Engineer: The target is a DUF1266 domain-containing protein from Myxococcota: MPGGNDRDLDPVKELKIRAKLLHRGLTRGEAAALARLRVLPELRRASDENLSNHSGELKRKHCLAVVARECGFPSWEHASRALSGDLQITEHGTLLYGSSGVLNHWFADYEEARAAWSEVRRAGAAYLLAYKRDFFVTGSVFVESLGLDPDDPDWEVLGWDWVKPKDTSARSRLYYRRLMAQRR

The starting minibinder is: SSSQKLELNTEKGNLEIEIQPAKSPDGKPYEMKVKIETDEGTVVTYFYSDSLEELQNLAQEIAKIFKQ

In silico complex, binder last:
């Protein structure tokens, strides 16, 4: 039953909603919204006063850039491409990593990561994930630490490989679930 | 080449551990770097071993102590 609820699990739409909410918060001068602007390079060192003075002039495009950078993507265009299943991207963002206390196996080279994943997979659950321009191989405990279900059927549909998935829609749905888990 | 990495953020501070092949002065093939950041400062220390498993076990013990 593929594709039947892709609209309901759309990570691009979720980030657009977050950008809209951020824009509304900036228009209202909310401190939490103002603080988030520092993720933009040109505003990283701006004073609280400077941020407050300029918040009413910011456009939706600036808020899209903020939410994209909070996910570790360099721009909204890049985030939209990555979340929509573009296989040409090389900057994978930061959504699939976080505080866990779990040792993971890290690689700068995809082919080395893939070979390692294949070996670990023989003995149990293994997931090949990406972080920025690097790759890592991990297990169920780490996946749970991200707030994801390690037995989610979409892992098999994905082929347990975030970088070269069997199905890009499965990656998009897992991105959506990761974004929702972070809100909690 | 590859490495093994662990990150743990708590109210005590932030812990980062990385295990990788090394060029140690005494020829031991593995290095574990432990970095702890707190509001009082940053400490970095290194452990070396012939045994990758020994360093993996030590990393897990450090993480347990830091978490508790």
């Amino acid at each position: 039953m593929p594709g039947g609820n892709d609209r309901d699990l759309d990570p691009v739409k979720e980030l657009k909603i977050r950008a809209k909410l951020l824009h509304r918060g900036l228009t209202r001068g909310e401190a939490a919204a103002l603080a988030r602007l520092r993720v933009l390079p040109e505003l990283r060192r701006a004073s609280d006063e400077n941020l407050s003075n300029h918040s009413g002039e910011l456009k939706r495009k600036h808020c899209l850039a903020v939410v994209a950078r909070e996910c570790g993507f360099p721009s909204w265009e890049h985030a939209s491409r990555a979340l929509s299943g573009d296989l040409q991207i090389t900057e994978h963002g930061t959504l699939l990593y976080g505080s866990s206390g779990v040792l993971n196996h890290w690689f700068a080279d995809y082919e080395e990561a893939r070979a390692a994943w294949s070996e670990v997979r023989r003995a149990g659950a293994a997931y090949l994930l990406a972080y920025k321009r690097d790759f890592f191989v991990t297990g169920s405990v780490f996946v749970e630490s991200l707030g994801l279900d390690p037995d989610d059927p979409d892992w098999e549909v994905l082929g347990w490989d975030w970088v070269k998935p069997k199905d890009t829609s499965a990656r998009s749905r897992l991105y959506y679930r990761r974004l929702m888990a972070q809100r909690r | 080449s590859s490495s093994q990495k662990l990150e743990l953020n708590t109210e005590k501070g932030n812990l980062e551990i990385e295990i990788q092949p090394a060029k140690s002065p005494d020829g031991k093939p593995y290095e574990m770097k432990v970095k702890i950041e707190t509001d009082e400062g940053t400490v970095v220390t290194y452990f070396y071993s012939d045994s990758l498993e020994e360093l993996q076990n030590l990393a897990q013990e450090i993480a347990k102590i830091f978490k508790q």

Analyst: All structures and binding outcomes here are computed predictions, not laboratory measurements.

Engineer: Binder helix residues A59 and K67 graze target L103 and S100, respectively. What happens to binding with A59K/K67Y?

Analyst: Predicted binding deteriorates sharply, and the model cannot place the binder reliably. A long, charged lysine may fit poorly beside hydrophobic L103, but the tyrosine could also be responsible. The starting design remains the parent sequence.

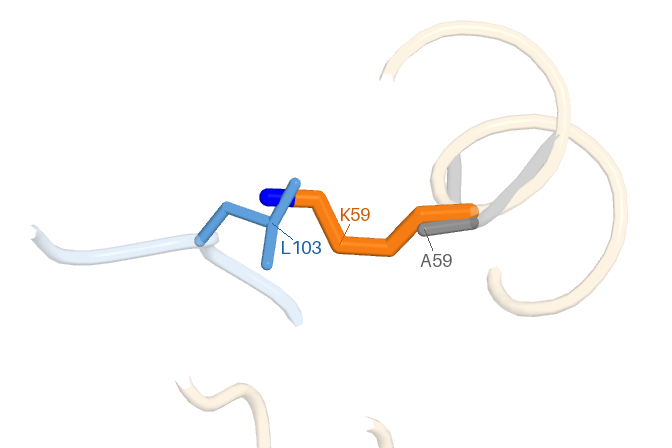
Binder A59K overlaid on the parent's pose near target L103, with old side chains gray, new ones orange and target residues blue. Here and below, any dashes link polar atoms that lie close in one sampled model; the discussion ignores those that don't recur across predictions.

Engineer: In the binder's first strand, K5 has a backbone hydrogen bond to target N104 and rests against W106. E7 contacts Y97 and pairs with the S100 and G101 backbone, while L8 touches G101. Does K5Y/E7G/L8D make it stickier?

Analyst: No, it is predicted to be far less sticky. Y5 keeps the lysine's contacts, and D8 meets S99 and hydrogen-bonds to the S100 and G101 backbone. But G7 trades its pairing for a backbone bond to Y97, and binder N9 stops resting against S99. Flexible glycine may loosen the strand.

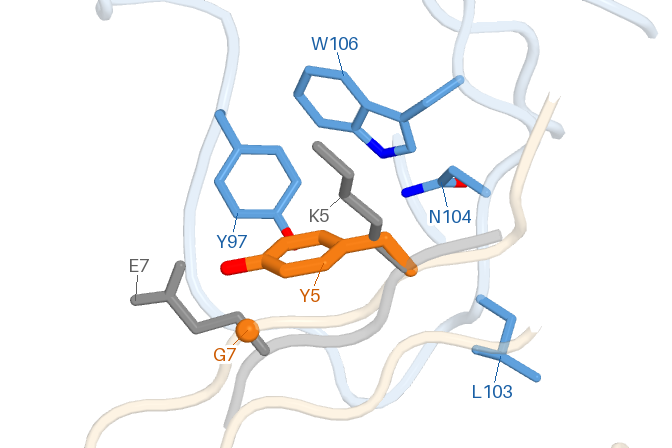
Binder K5Y and E7G with target Y97, L103, N104 and W106.

Engineer: Binder Q4 lies against target H105, E7 against Y97, and helix residue Q60 has no stable partner. Should I expect Q4I/E7D/Q60N to change binding?

Analyst: Yes, for the better in the prediction, so this becomes the parent sequence. I4 touches both L103 and H105, D7 adds a hydrogen bond to Y97 while keeping its backbone pairing, and N60 brushes L103. Hydrophobic cover from isoleucine and a well-placed, shorter acid may both contribute.

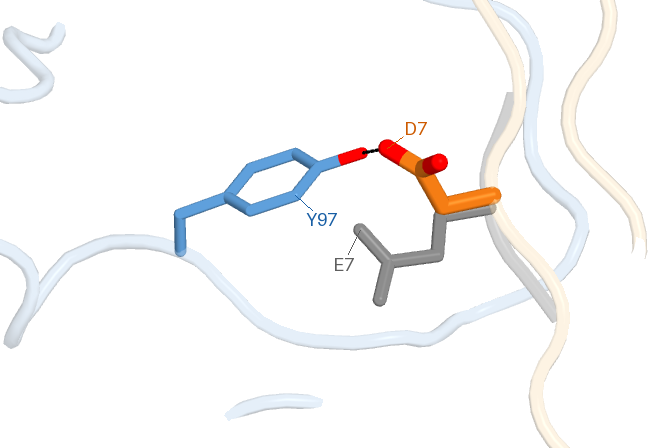
Binder E7D with target Y97.

Engineer: Binder L6 sits against target G101, V102 and L103, D7 bonds to Y97, and helix residue Q56 touches L103. Is L6R/D7E/Q56R a gain, a loss or neutral?

Analyst: A large predicted loss, with no trustworthy binding arrangement. The starting design accommodated E7, so suspicion falls on the arginines, which would bring charge to a hydrophobic patch.

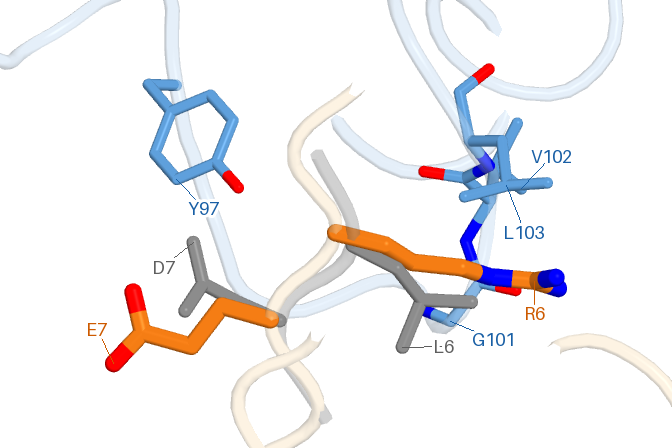
Binder D7E and L6R overlaid on the parent's pose, with target Y97, G101, V102 and L103.

Engineer: At the binder's tip, S1 skims target W106, F107, A108 and E112, and S2 leans on F107. L6 covers G101 through L103. What does S1N/S2N/L6H do?

Analyst: Binding probably deteriorates greatly, and the binder's placement becomes uncertain. Polar histidine may be a poor substitute for leucine against V102 and L103, though the asparagines cannot be cleared.

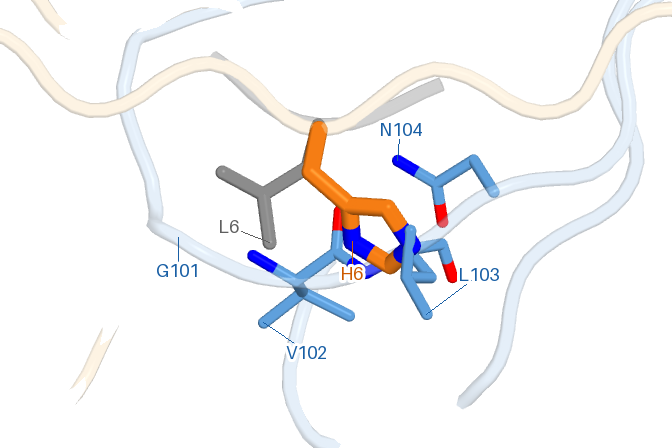
Binder L6H overlaid on the parent's pose, with target G101, V102, L103 and N104.

Engineer: Is S1M/I4F/L6R stickier? Binder S1 has only those light contacts, I4 touches target L103 and H105, and L6 covers the hydrophobic patch.

Analyst: No, much less sticky in the model. The binder shifts to another pose, where none of the new residues holds a lasting contact. Arginine at position 6 is again a suspect, so this says little about phenylalanine at 4.

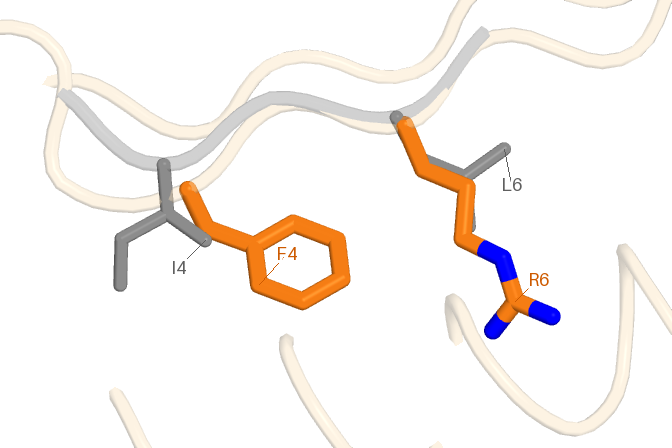
Binder L6R and I4F in an overlay of parent and mutant, with no target residues drawn.

Engineer: Binder L6 and, more faintly, N60 both touch target L103. Would L6D/N60D leave binding intact or change it?

Analyst: Predicted binding changes greatly for the worse. The pose moves, and neither aspartate settles against the target. Burying an acid in place of leucine is probably costly, as it must shed water without gaining a charged partner.

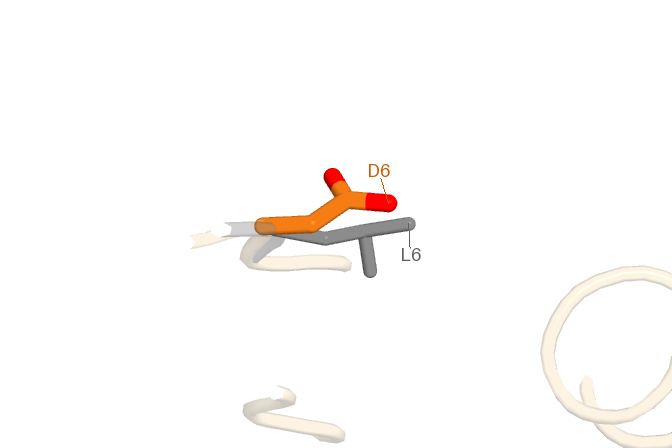
Binder L6D in an overlay of parent and mutant, with no target residues drawn.

Engineer: Binder S2 touches target F107, I4 touches L103 and H105, and K5 pairs with N104 while leaning on W106. How would you label S2R/I4M/K5H?

Analyst: A predicted loss. All of those contacts survive, and binder I19 gains one with L103, so the contacts don't explain the decline.

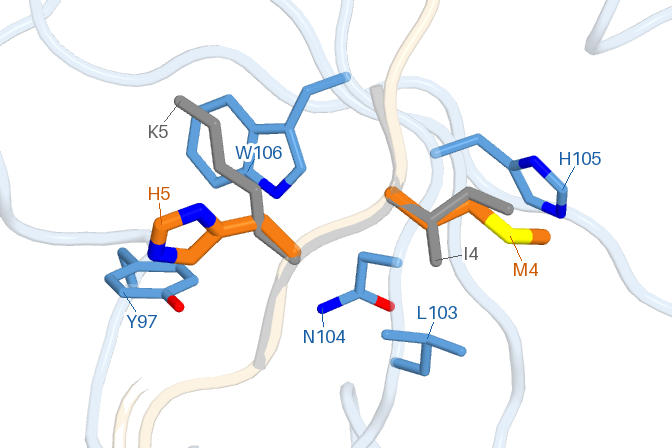
Binder K5H and I4M with target Y97, L103, N104, H105 and W106.

Engineer: Binder S1 lies near target E112, S2 against F107, and N60 at the edge of L103. What happens with S1D/S2M/N60D?

Analyst: Binding probably deteriorates. M2 and D60 keep the earlier contacts, but D1 puts a negative charge close to E112. Repulsion is a plausible cause.

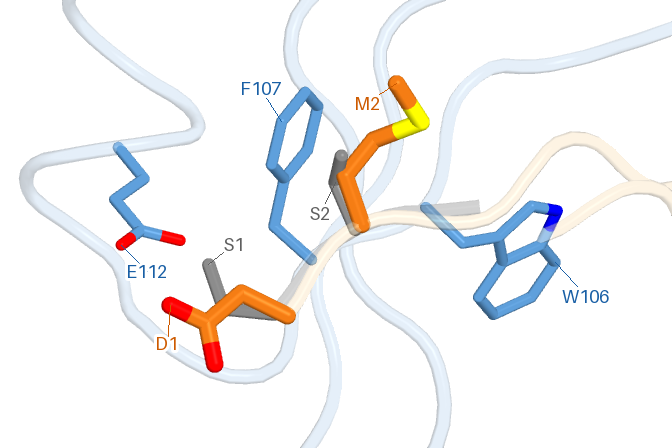
Binder S1D and S2M with target W106, F107 and E112.

Engineer: Does S1N/N9K/V44T make it stickier? Binder S1 skims the target around F107 and E112, N9 touches S99 and bonds to it through the backbone, and V44, on the fourth strand, makes no regular contact.

Analyst: Yes, it is predicted to be stickier and becomes the parent sequence. Uncharged N1 grazes F107, A108 and E112, K9 keeps the S99 contacts, and T44 still has no partner. Binder S2 gains a hydrogen bond to H105, while D7 now touches S99 and makes a backbone bond with it. The strand may be better seated, though no single mutation can be credited.

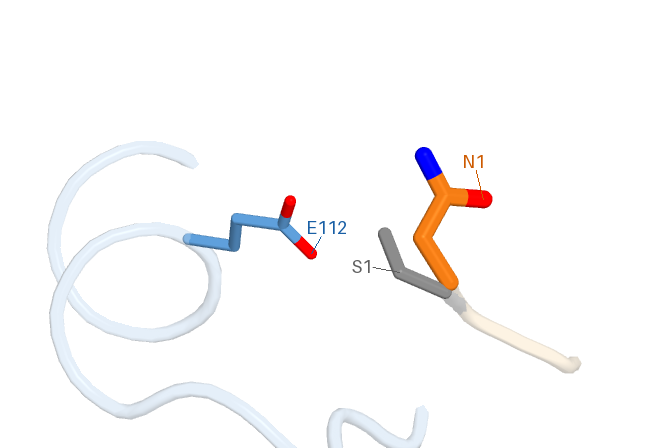
Binder S1N with target E112.

Engineer: Binder K5 contacts target N104 and W106, and D7 engages S99, S100 and G101. Should I expect K5E/D7Y to alter binding?

Analyst: Yes, the prediction changes for the worse. E5 keeps the lysine's contacts, and Y7 retains the pairing while spreading across Y97, G98 and S99. However, position 7 loses its backbone bond to S99, S2 its bond to H105, and K9 its packing against S99. The bulky ring may unsettle the strand.

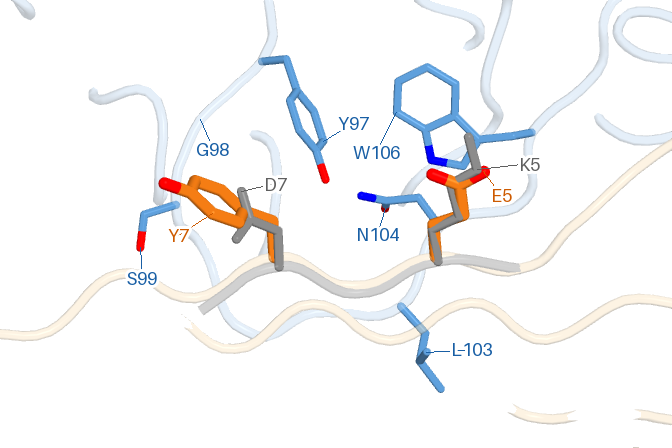
Binder D7Y and K5E with target Y97, G98, S99, L103, N104 and W106.

Engineer: Binder K9 holds target S99, A59 now rests against L103, and K67 brushes S100. Is K9A/A59N/K67Y a gain, a loss or neutral?

Analyst: A large predicted loss, without a dependable pose. Position 59 may need to stay small and nonpolar beside L103. Yet both mutants altering it also carry K67Y, and this one shortens K9 too, so the cause is unresolved.

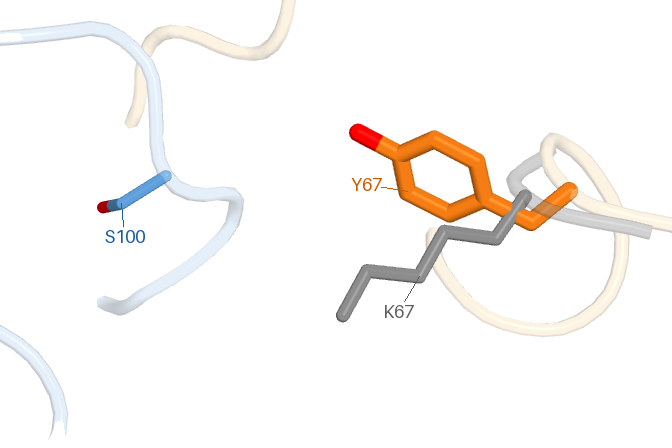
Binder K67Y overlaid on the parent's pose, with target S100.

Engineer: Binder S3 pairs with the backbone of target W106, D7 binds along S99 to G101, and N60 grazes L103. What becomes of binding with S3T/D7I/N60V?

Analyst: It probably deteriorates sharply. T3 and V60 keep the old contacts, but I7 abandons the backbone pairing and lies against Y97, W106 and Y131. Binder L8 and K67 gain contacts with S99, and K9 bonds to Y131, while the S2 bond to H105 and K9's packing against S99 vanish. The new contacts apparently cannot replace the pairing.

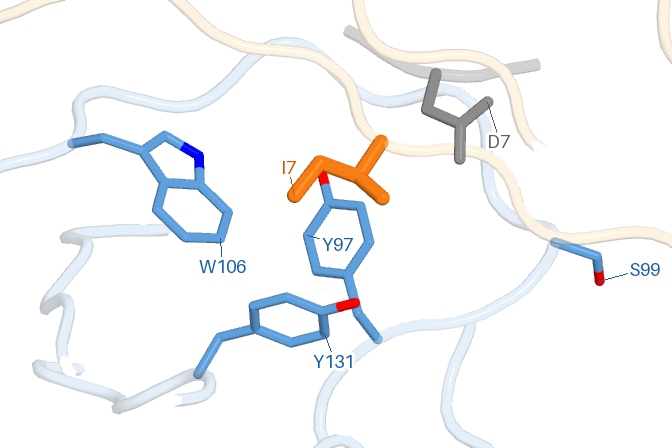
Binder D7I with target Y97, S99, W106 and Y131.

Engineer: Binder I4 covers target L103 and H105, while P29 in a loop and K35 in the third strand have no consistent contacts. Is I4Q/P29E/K35E stickier?

Analyst: No, less sticky by prediction. Q4 reaches the same residues, but S2 loses its bond to H105 and A59 its packing against L103. Polar glutamine may suit this surface less well, although the glutamates, which find no target partner, could affect the binder's fold or charge.

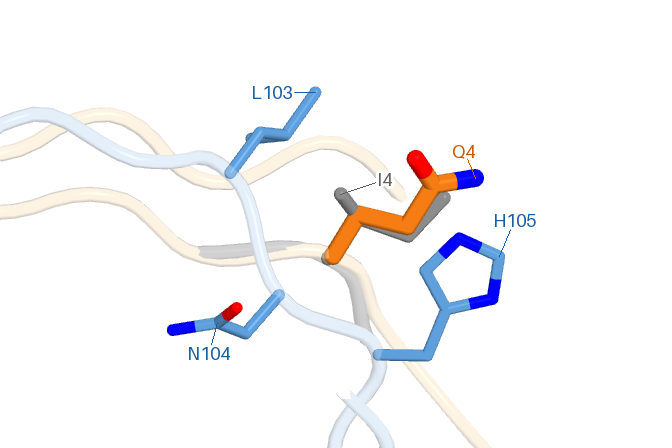
Binder I4Q with target L103, N104 and H105.

Engineer: Binder I4 touches target L103 and H105, and K5 pairs with N104 and leans on W106. Would I4F/K5A leave binding intact or change it?

Analyst: Predicted binding changes for the better. F4 lies against L103 and H105, perhaps covering them more fully with its ring. A5 gives up W106 but keeps the N104 backbone bond, suggesting that the lysine side chain is dispensable. Either mutation could account for the gain.

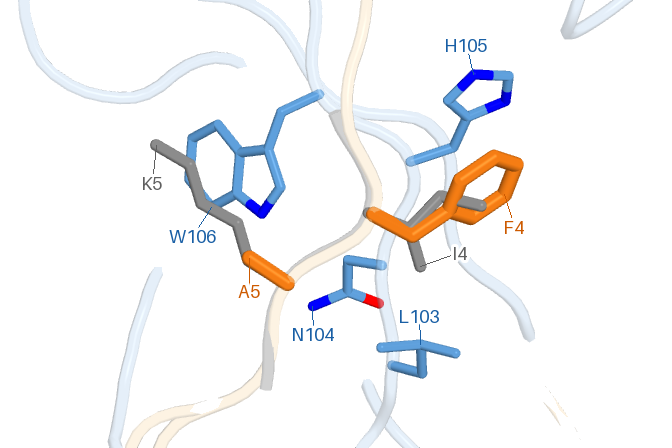
Binder K5A and I4F with target L103, N104, H105 and W106.

Engineer: Which design comes out best overall?

Analyst: That mutant, which carries S1N/Q4F/K5A/E7D/N9K/V44T/Q60N relative to the start. It is predicted to bind far better, with a confidently modelled interface. Its sequence is: NSSFALDLKTEKGNLEIEIQPAKSPDGKPYEMKVKIETDEGTVTTYFYSDSLEELQNLANEIAKIFKQ

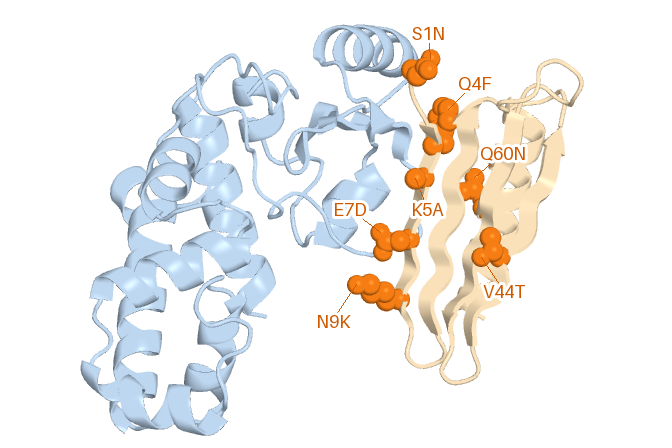
The final complex, with the target pale blue, the binder pale orange and side chains that differ from the start as orange spheres.

Engineer: What does this target want from a binder?

Analyst: The predictions favor a strand whose backbone pairs at binder positions 3, 5 and 7 with target W106, N104 and S100/G101. Hydrophobic F4 and L6 cover L103 and its neighbors, supported by Q56 and a small A59 from the helix. Alanine suffices at 5. A short aspartate at 7 bonds to Y97 and S99, with L8 against G101 and K9 against S99. At the tip, S2 meets H105 and F107, and the backbone of uncharged N1 bonds to E112.

The predictions disfavor charged or polar replacements for L6, glycine or bulky residues at 7, and an acid beside E112. Since the mutations always come in groups, these preferences remain inferences.